Point mutations in a minibinder against a fungal MPN domain-containing protein

The target was an MPN domain-containing protein from fungi, with the sequence: MRLPHVLQEQFLSLARPNTLKNIETCGILAGNLKNNVLTITTLILPKQTGTSDTCSTENEEDLFEFQNKHDLLTFGWIHTHPTQSCFLSSVDLHTHCSYQLMLPEAIAIVCSPSQTPNFGIFRLTDPPGLDIISTCRAERAFHTHPDKPIYTDASDTGFIEMINFDVNVVDLR

The starting minibinder had the sequence: LATAADLAKMSKKELRLYVIMKQRDIVIAIRSGDKAETERVKGELRKSMAGVVKEIRKREKARKAPNAATGTPDSENN

Backbone model:
Amino acid sequence: MRLPHVLQEQFLSLARPNTLKNIETCGILAGNLKNNVLTITTLILPKQTGTSDTCSTENEEDLFEFQNKHDLLTFGWIHTHPTQSCFLSSVDLHTHCSYQLMLPEAIAIVCSPSQTPNFGIFRLTDPPGLDIISTCRAERAFHTHPDKPIYTDASDTGFIEMINFDVNVVDLR
Amino acid sequence: LATAADLAKMSKKELRLYVIMKQRDIVIAIRSGDKAETERVKGELRKSMAGVVKEIRKREKARKAPNAATGTPDSENN
Repeated sequence: MRLPHVLQEQFLSLARPNTLKNIETCGILAGNLKNNVLTITTLILPKQTGTSDTCSTENEEDLFEFQNKHDLLTFGWIHTHPTQSCFLSSVDLHTHCSYQLMLPEAIAIVCSPSQTPNFGIFRLTDPPGLDIISTCRAERAFHTHPDKPIYTDASDTGFIEMINFDVNVVDLR
Repeated sequence: LATAADLAKMSKKELRLYVIMKQRDIVIAIRSGDKAETERVKGELRKSMAGVVKEIRKREKARKAPNAATGTPDSENN
């Protein structure tokens, strides 16, 4: 999967007003499949409501309509941890499960501007993480999962290529 | 392809999953190298997305109507 190397900087700039208030921001990573290569070309910021540790998309129909008009495929998502470290919470694991059931290569990017490391590119392990999360029936947003490696760095297990080209930003906020 | 009646029965989560699975079909078709199948599946996604968008907007309009009969609740399960 190919990512624009400016993605983190651009997303953090767009997220800065919320980050200063300790509010999460989220975005959709979209692009195309050409010559059997997945390329993230577009960062979509849907209308959303964030807290210090969650981010919820609103008006998903506007997101779907935009993607449909422009033939954009969803390859993952990106969000900020304004004060928290670079990790996937139980909420984030369940969110990413849907992306990874659709596309094995799907990625979750976490940006943690106040921490070191300040970003991570993640995926669920398959096995066992994808099966554990997809069969999990916990009703609480924040909950525990079995003591197994549920997720991992996607750069260790997948082909992630950082490339020098601009990202198209679509701000639907 | 799900019909308008099928979509009306789906929860918000089910509508999202339906869109996700249709996007998966495009990825599979492109990787197969079958150009005719790829164009067919792109056409199916386009119709499916339009149907989902229409259904979501229909629910939003009904929720805001002052005299709307109580129907499907807008609450998420907690």

All structures and changes in binding described here were predicted by computation, and none was measured experimentally.

The first variant, R57H, had a lower predicted affinity than the starting design. Arg57, in helix 3 of the binder, formed salt bridges with Asp62 and Glu65 of the target, whereas the shorter, mostly uncharged histidine found no stable partner. Binder Val27 also lost contact with target Leu103, and binder Arg46 lost its backbone hydrogen bond to target Asn68. In this sequence, at least, reaching the acidic patch appeared to matter.

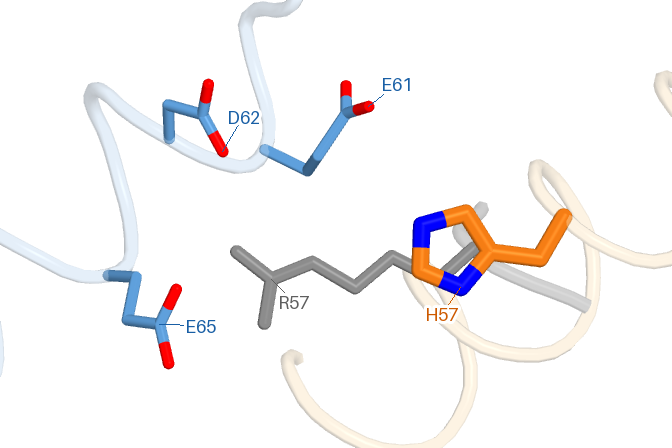
The R57H mutation, with the old side chain in gray, the new one in orange and target residues Glu61, Asp62 and Glu65 in blue. Throughout, dashed lines are the polar contacts of just the one model drawn; some don't hold up in repeat predictions, and the text doesn't count them.

R57N, at the same position, also scored below the starting design, which remained the parent sequence. Asparagine can donate hydrogen bonds, but it is short and neutral, and it made no lasting contact in place of the salt bridges. No other contacts were lost, suggesting that the arginine's own interactions supported the starting interface.

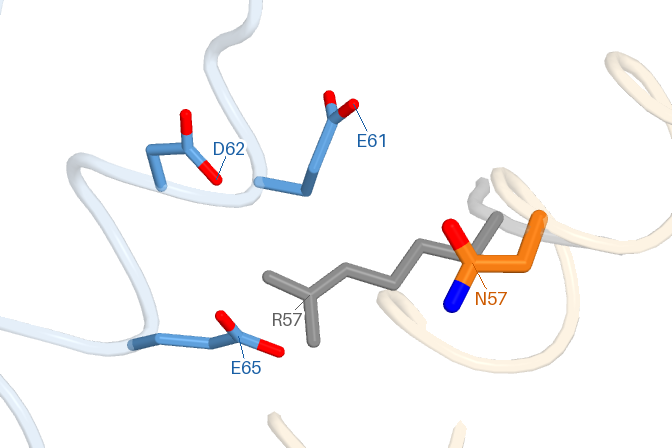
The R57N mutation beside target Glu61, Asp62 and Glu65.

The I56L variant, one residue earlier in helix 3, was predicted to bind better and became the parent sequence. Both isoleucine and leucine lay against Glu61 and Phe64 on a target helix, so the contacts alone did not explain the gain. Leucine branches farther from the backbone and generally favors a helix more than isoleucine does, which may have improved the local fit.

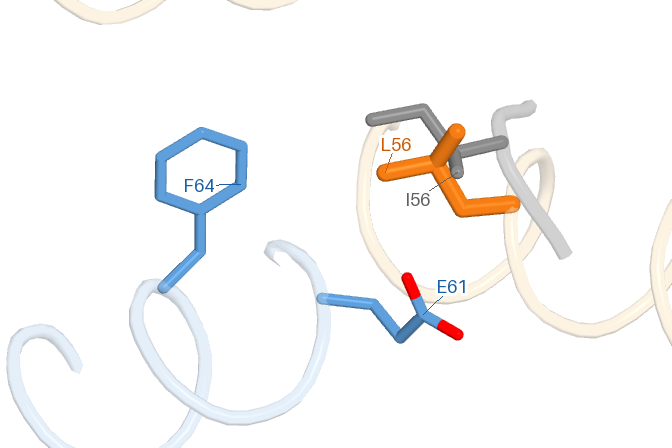
The I56L mutation with target Glu61 and Phe64.

In helix 2 of the binder, R31F was predicted to be damaging and was not kept. Arg31 had formed a salt bridge with Glu105 in a target loop, while the phenylalanine rested against target Leu33 and Asn36. The new packing apparently did not compensate for the lost pairing of charges.

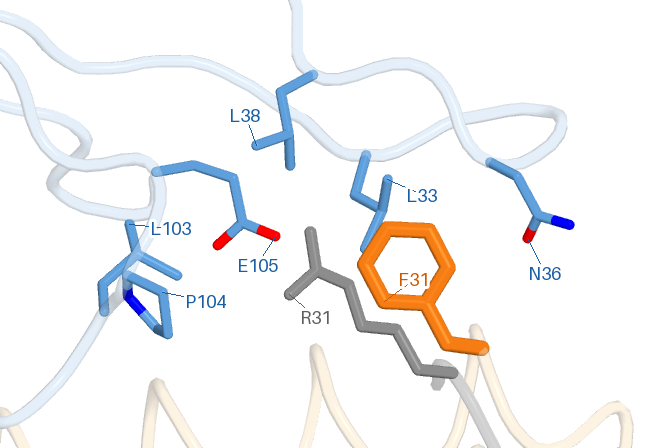
The R31F mutation among target Leu33, Asn36, Leu38, Leu103, Pro104 and Glu105.

A50T, in helix 3, scored about level with the parent sequence and was not adopted. Alanine only grazed target Asn68, whereas threonine formed a hydrogen bond with it. Such a bond may bring little net benefit, because both polar groups must give up interactions with water to make it.

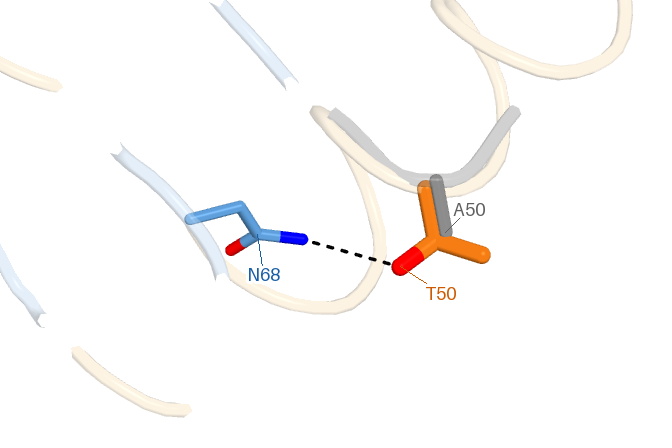
The A50T mutation next to target Asn68.

With I26L, in helix 2, predicted affinity was much higher, and this variant became the parent sequence. Ile26 had packed against Leu73 in a target strand, yet Leu26 made only marginal contact with it. Elsewhere, binder Arg16 gained packing against target Phe64. The local contacts did not account for so large an improvement, but leucine may have let helix 2 settle more favorably against the target as a whole.

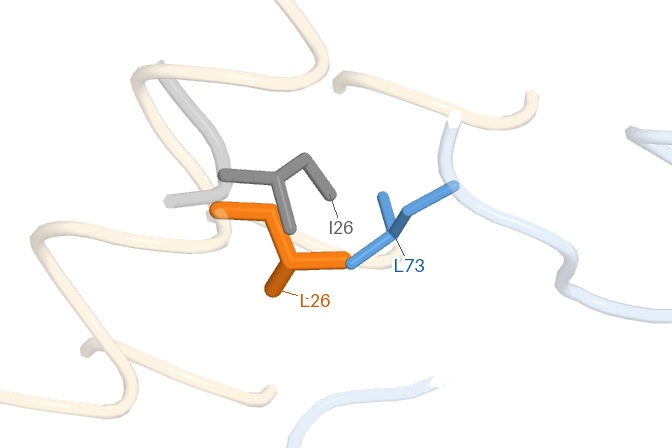
The I26L mutation with target Leu73.

The binder mutation E60L, in helix 3, left predicted affinity essentially unchanged. The binder's Glu60 lay close to the similarly charged Glu61 of the target, and leucine removed that pairing while making little contact itself. Binder Val27 also lost its packing against target Leu103. Either the repulsion cost little or its relief was offset, and the glutamate was retained.

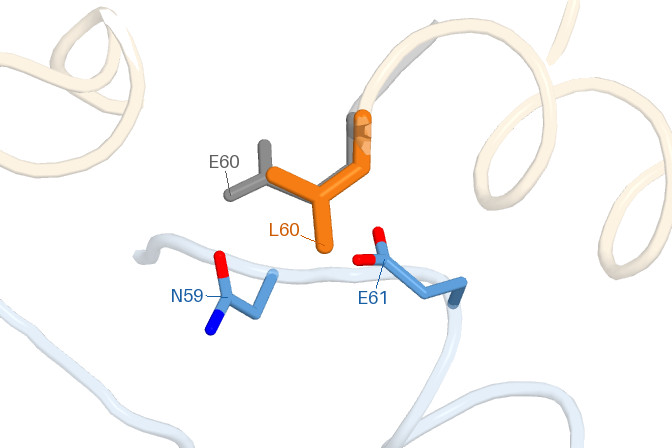
The binder's E60L mutation near target Asn59 and Glu61.

The R46L variant, also in helix 3, was predicted to bind worse than the parent sequence and was set aside. Leucine kept the backbone hydrogen bond to target Asn68 and packed against that residue, but could not reproduce the arginine's salt bridge with target Asp71. Binder Lys42 paired with Asp71 instead.

The changes extended to helix 2 of the binder, where Gln23 gained contact with target Met102 but lost a hydrogen bond to target Thr74. Binder Arg16 and Ile20 also parted from target Phe64 and Tyr99, respectively. Arg46 may therefore have helped to position both helices, in a way that a salt bridge from a neighbor could not.

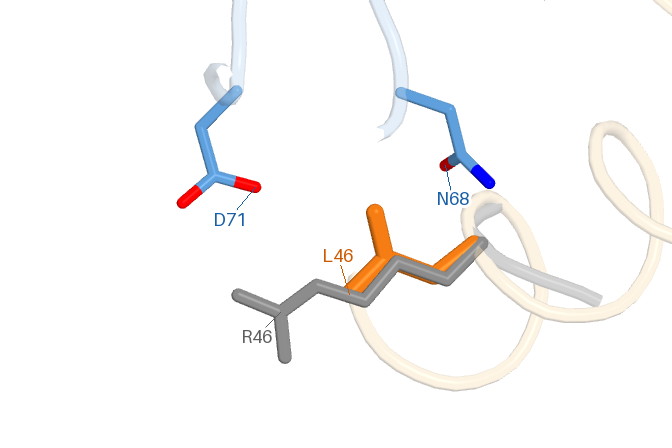
The R46L mutation with target Asn68 and Asp71.

M21Q, in helix 2, was predicted to be tolerated, with no advantage to carry forward. Met21 had leaned on target Met102, whereas glutamine had no consistent contact, and binder Val27 again lost touch with target Leu103. Both interactions seemed dispensable, perhaps because other residues of helix 2 still covered this hydrophobic patch.

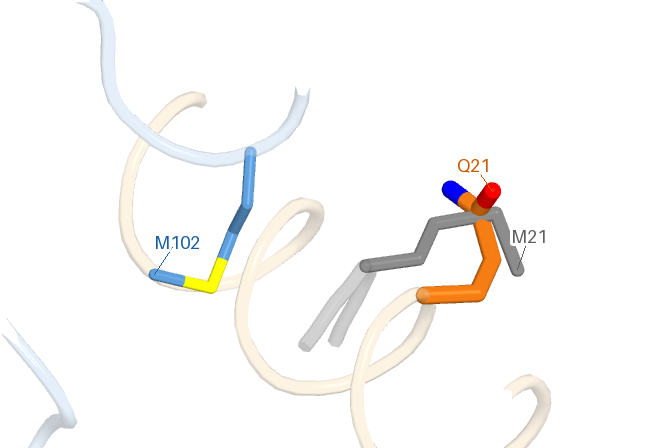
The M21Q mutation beside target Met102.

The neighboring mutation I20L scored above the parent sequence and was carried forward with I26L and I56L. Ile20 had contacted target Tyr99 and Met102, and leucine kept these partners while also reaching target Thr74. Its shape probably suited the surface between the target's helix and strand better. The gain came even though binder Arg24 lost a hydrogen bond to the backbone of target Met102 and binder Val27 no longer met target Leu103.

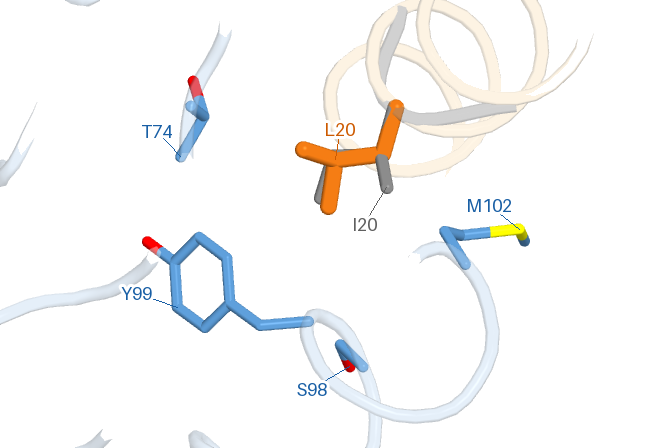
The I20L mutation among target Thr74, Ser98, Tyr99 and Met102.

R57T, in helix 3, was predicted to bind about as well as this new parent sequence and was not retained. Arg57 had packed against target Glu61 and formed salt bridges with Asp62 and Glu65, while threonine merely brushed Glu61. The contacts did not explain why this loss was tolerated when histidine and asparagine had been damaging. The leucines introduced since then may have made the interface less dependent on position 57, but side chain and background both differed, so their effects could not be separated.

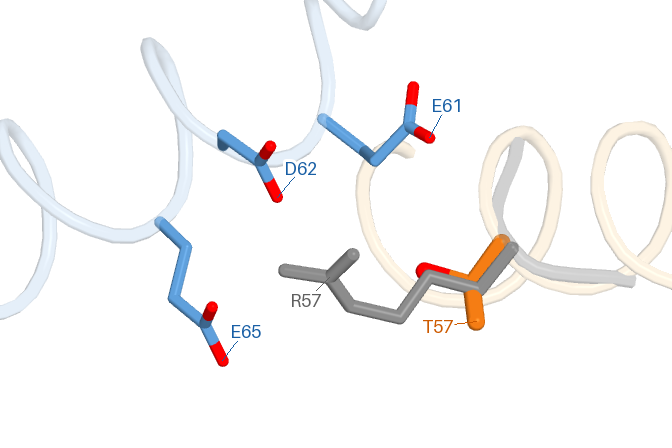
The R57T mutation with target Glu61, Asp62 and Glu65.

For R57Y, predicted affinity was likewise close to that of the parent sequence. Tyrosine was long enough to lie against target Glu61 and to form hydrogen bonds with Asp62 and Glu65 in place of the salt bridges. Since threonine had done as well without those bonds, they probably contributed little in this background. Arginine stayed in place.

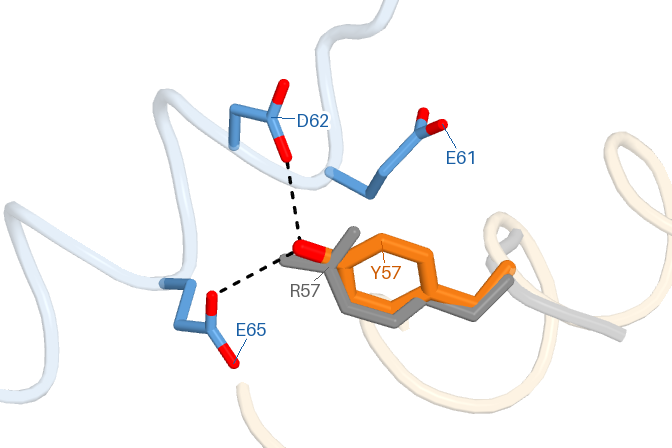
The R57Y mutation with target Glu61, Asp62 and Glu65.

Near the beginning of helix 2, K12H was predicted to be neutral and was not taken further. Lys12 had scarcely reached the target's Glu60, whereas histidine formed a hydrogen bond with it. Meanwhile, binder Met49 lost contact with target Gln67. As at position 50, an added polar contact did not translate into higher predicted affinity.

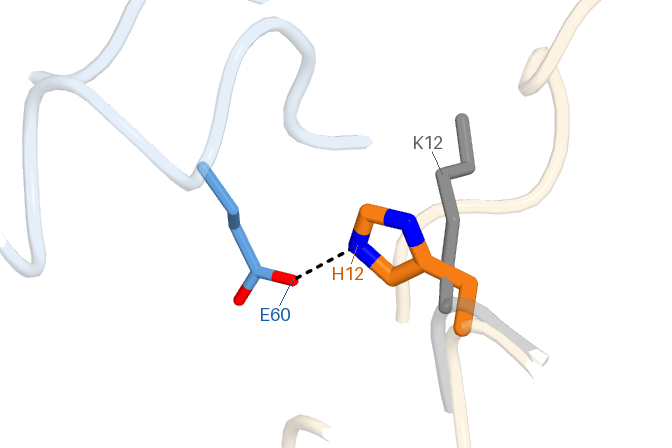
The K12H mutation next to the target's Glu60.

The M49N variant scored on a par with the parent sequence, which was kept. Met49, in helix 3, lay across target Phe64, Gln67 and Asn68. The smaller asparagine gave up Gln67 but still packed against Phe64 and Asn68, and it added a hydrogen bond to the backbone of Phe64. That bond may have balanced the reduction in hydrophobic contact.

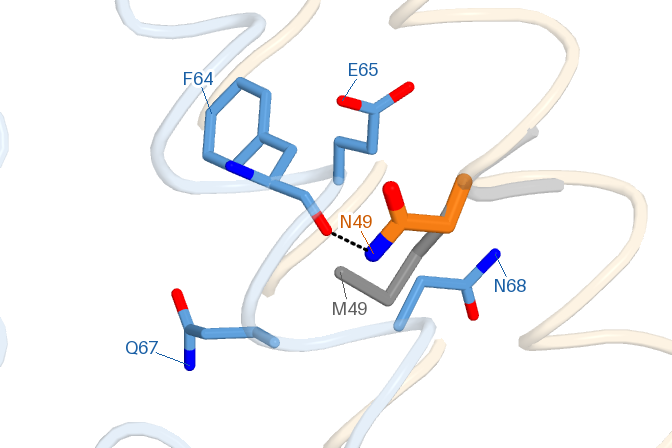
The M49N mutation among target Phe64, Glu65, Gln67 and Asn68.

E76D, in the loop at the binder's C terminus, made no appreciable difference to predicted affinity and was not adopted. Neither glutamate nor aspartate engaged the target consistently. Shortening a side chain outside the interface while preserving its charge would be expected to have little effect.

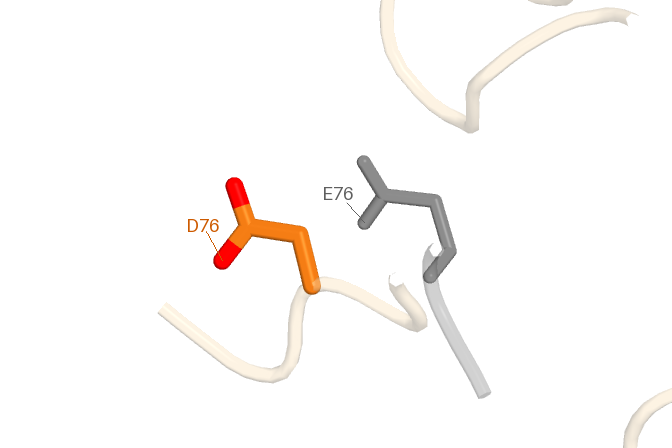
The E76D mutation, with the old binder superimposed on the new pose and no target residue near enough to be drawn.

In helix 3, L45M was predicted to be tolerated without benefit, so leucine remained. Both side chains made only glancing contact with target Asn68 and Leu73, and binder Met49 lost its packing against target Gln67. The longer, more flexible methionine apparently found no additional surface to cover.

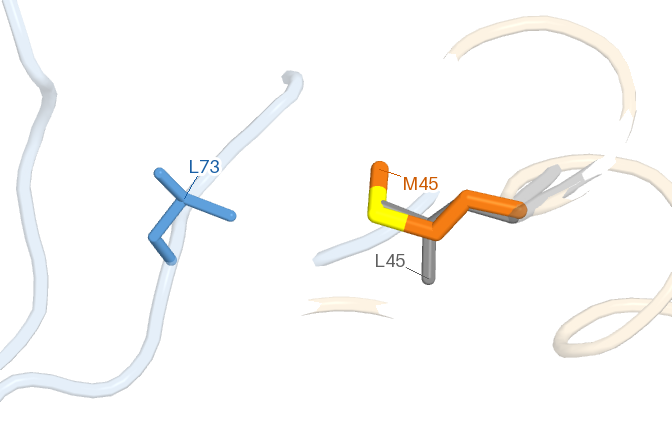
The L45M mutation near target Leu73.

A50H, in the same helix, scored about the same as the parent sequence and was not kept. Despite its greater size, histidine only skimmed target Asn68, as alanine had. Together with A50T, this suggested that position 50 lay at the rim of the interface, where the choice of side chain mattered little.

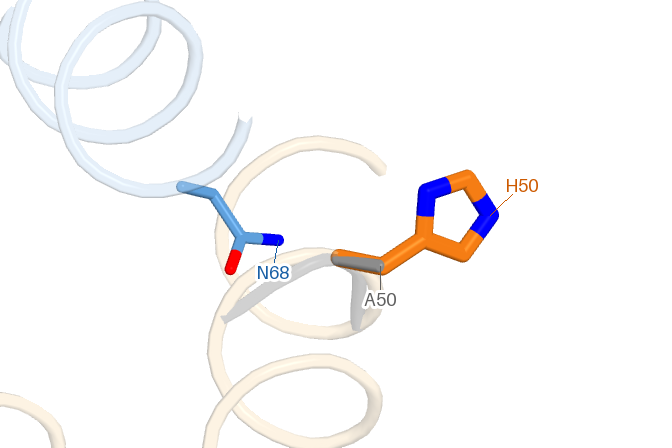
The A50H mutation beside target Asn68.

The best design of the series was I20L/I26L/I56L, which had a confidently modelled interface and was predicted to bind far better than the starting design. Its sequence was: LATAADLAKMSKKELRLYVLMKQRDLVIAIRSGDKAETERVKGELRKSMAGVVKELRKREKARKAPNAATGTPDSENN

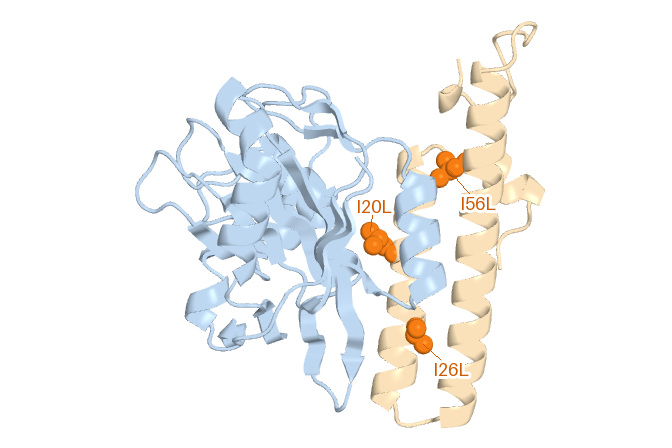
The whole final complex, with the target in pale blue, the binder in pale orange and the side chains changed by I20L/I26L/I56L as orange spheres.

Overall, the predictions favored a binder that laid hydrophobic side chains from two helices across the target. Binder Val19, Val52, Val53 and Leu56 gathered around target Phe64, binder Leu20 spanned target Thr74, Tyr99 and Met102, and binder Ile30 met target Leu33. Leucine was preferred to isoleucine at binder positions 20, 26 and 56, most strongly at 26 despite its slight direct contact. Binder Gln23 supplied hydrogen bonds to target Thr74, and binder Arg16 paired with target Glu60. These two residues, Ile30 and the valines were never varied, so their importance was inferred from the models alone.

Around this core, the predictions favored arginine at binder positions 31 and 46, facing target Glu105 and Asp71, and argued against the hydrophobic replacements tried there. Arginine was also the safest choice at position 57, opposite target Asp62 and Glu65: histidine and asparagine were unfavorable in the starting design, although threonine and tyrosine were tolerated once the three leucines were present. The mutations at binder positions 12, 21, 45, 49, 50, 60 and 76 made little difference. Predicted affinity was best served by refining the shape of hydrophobic side chains and keeping the flanking salt bridges, while extra hydrogen bonds at the rim offered no clear gain.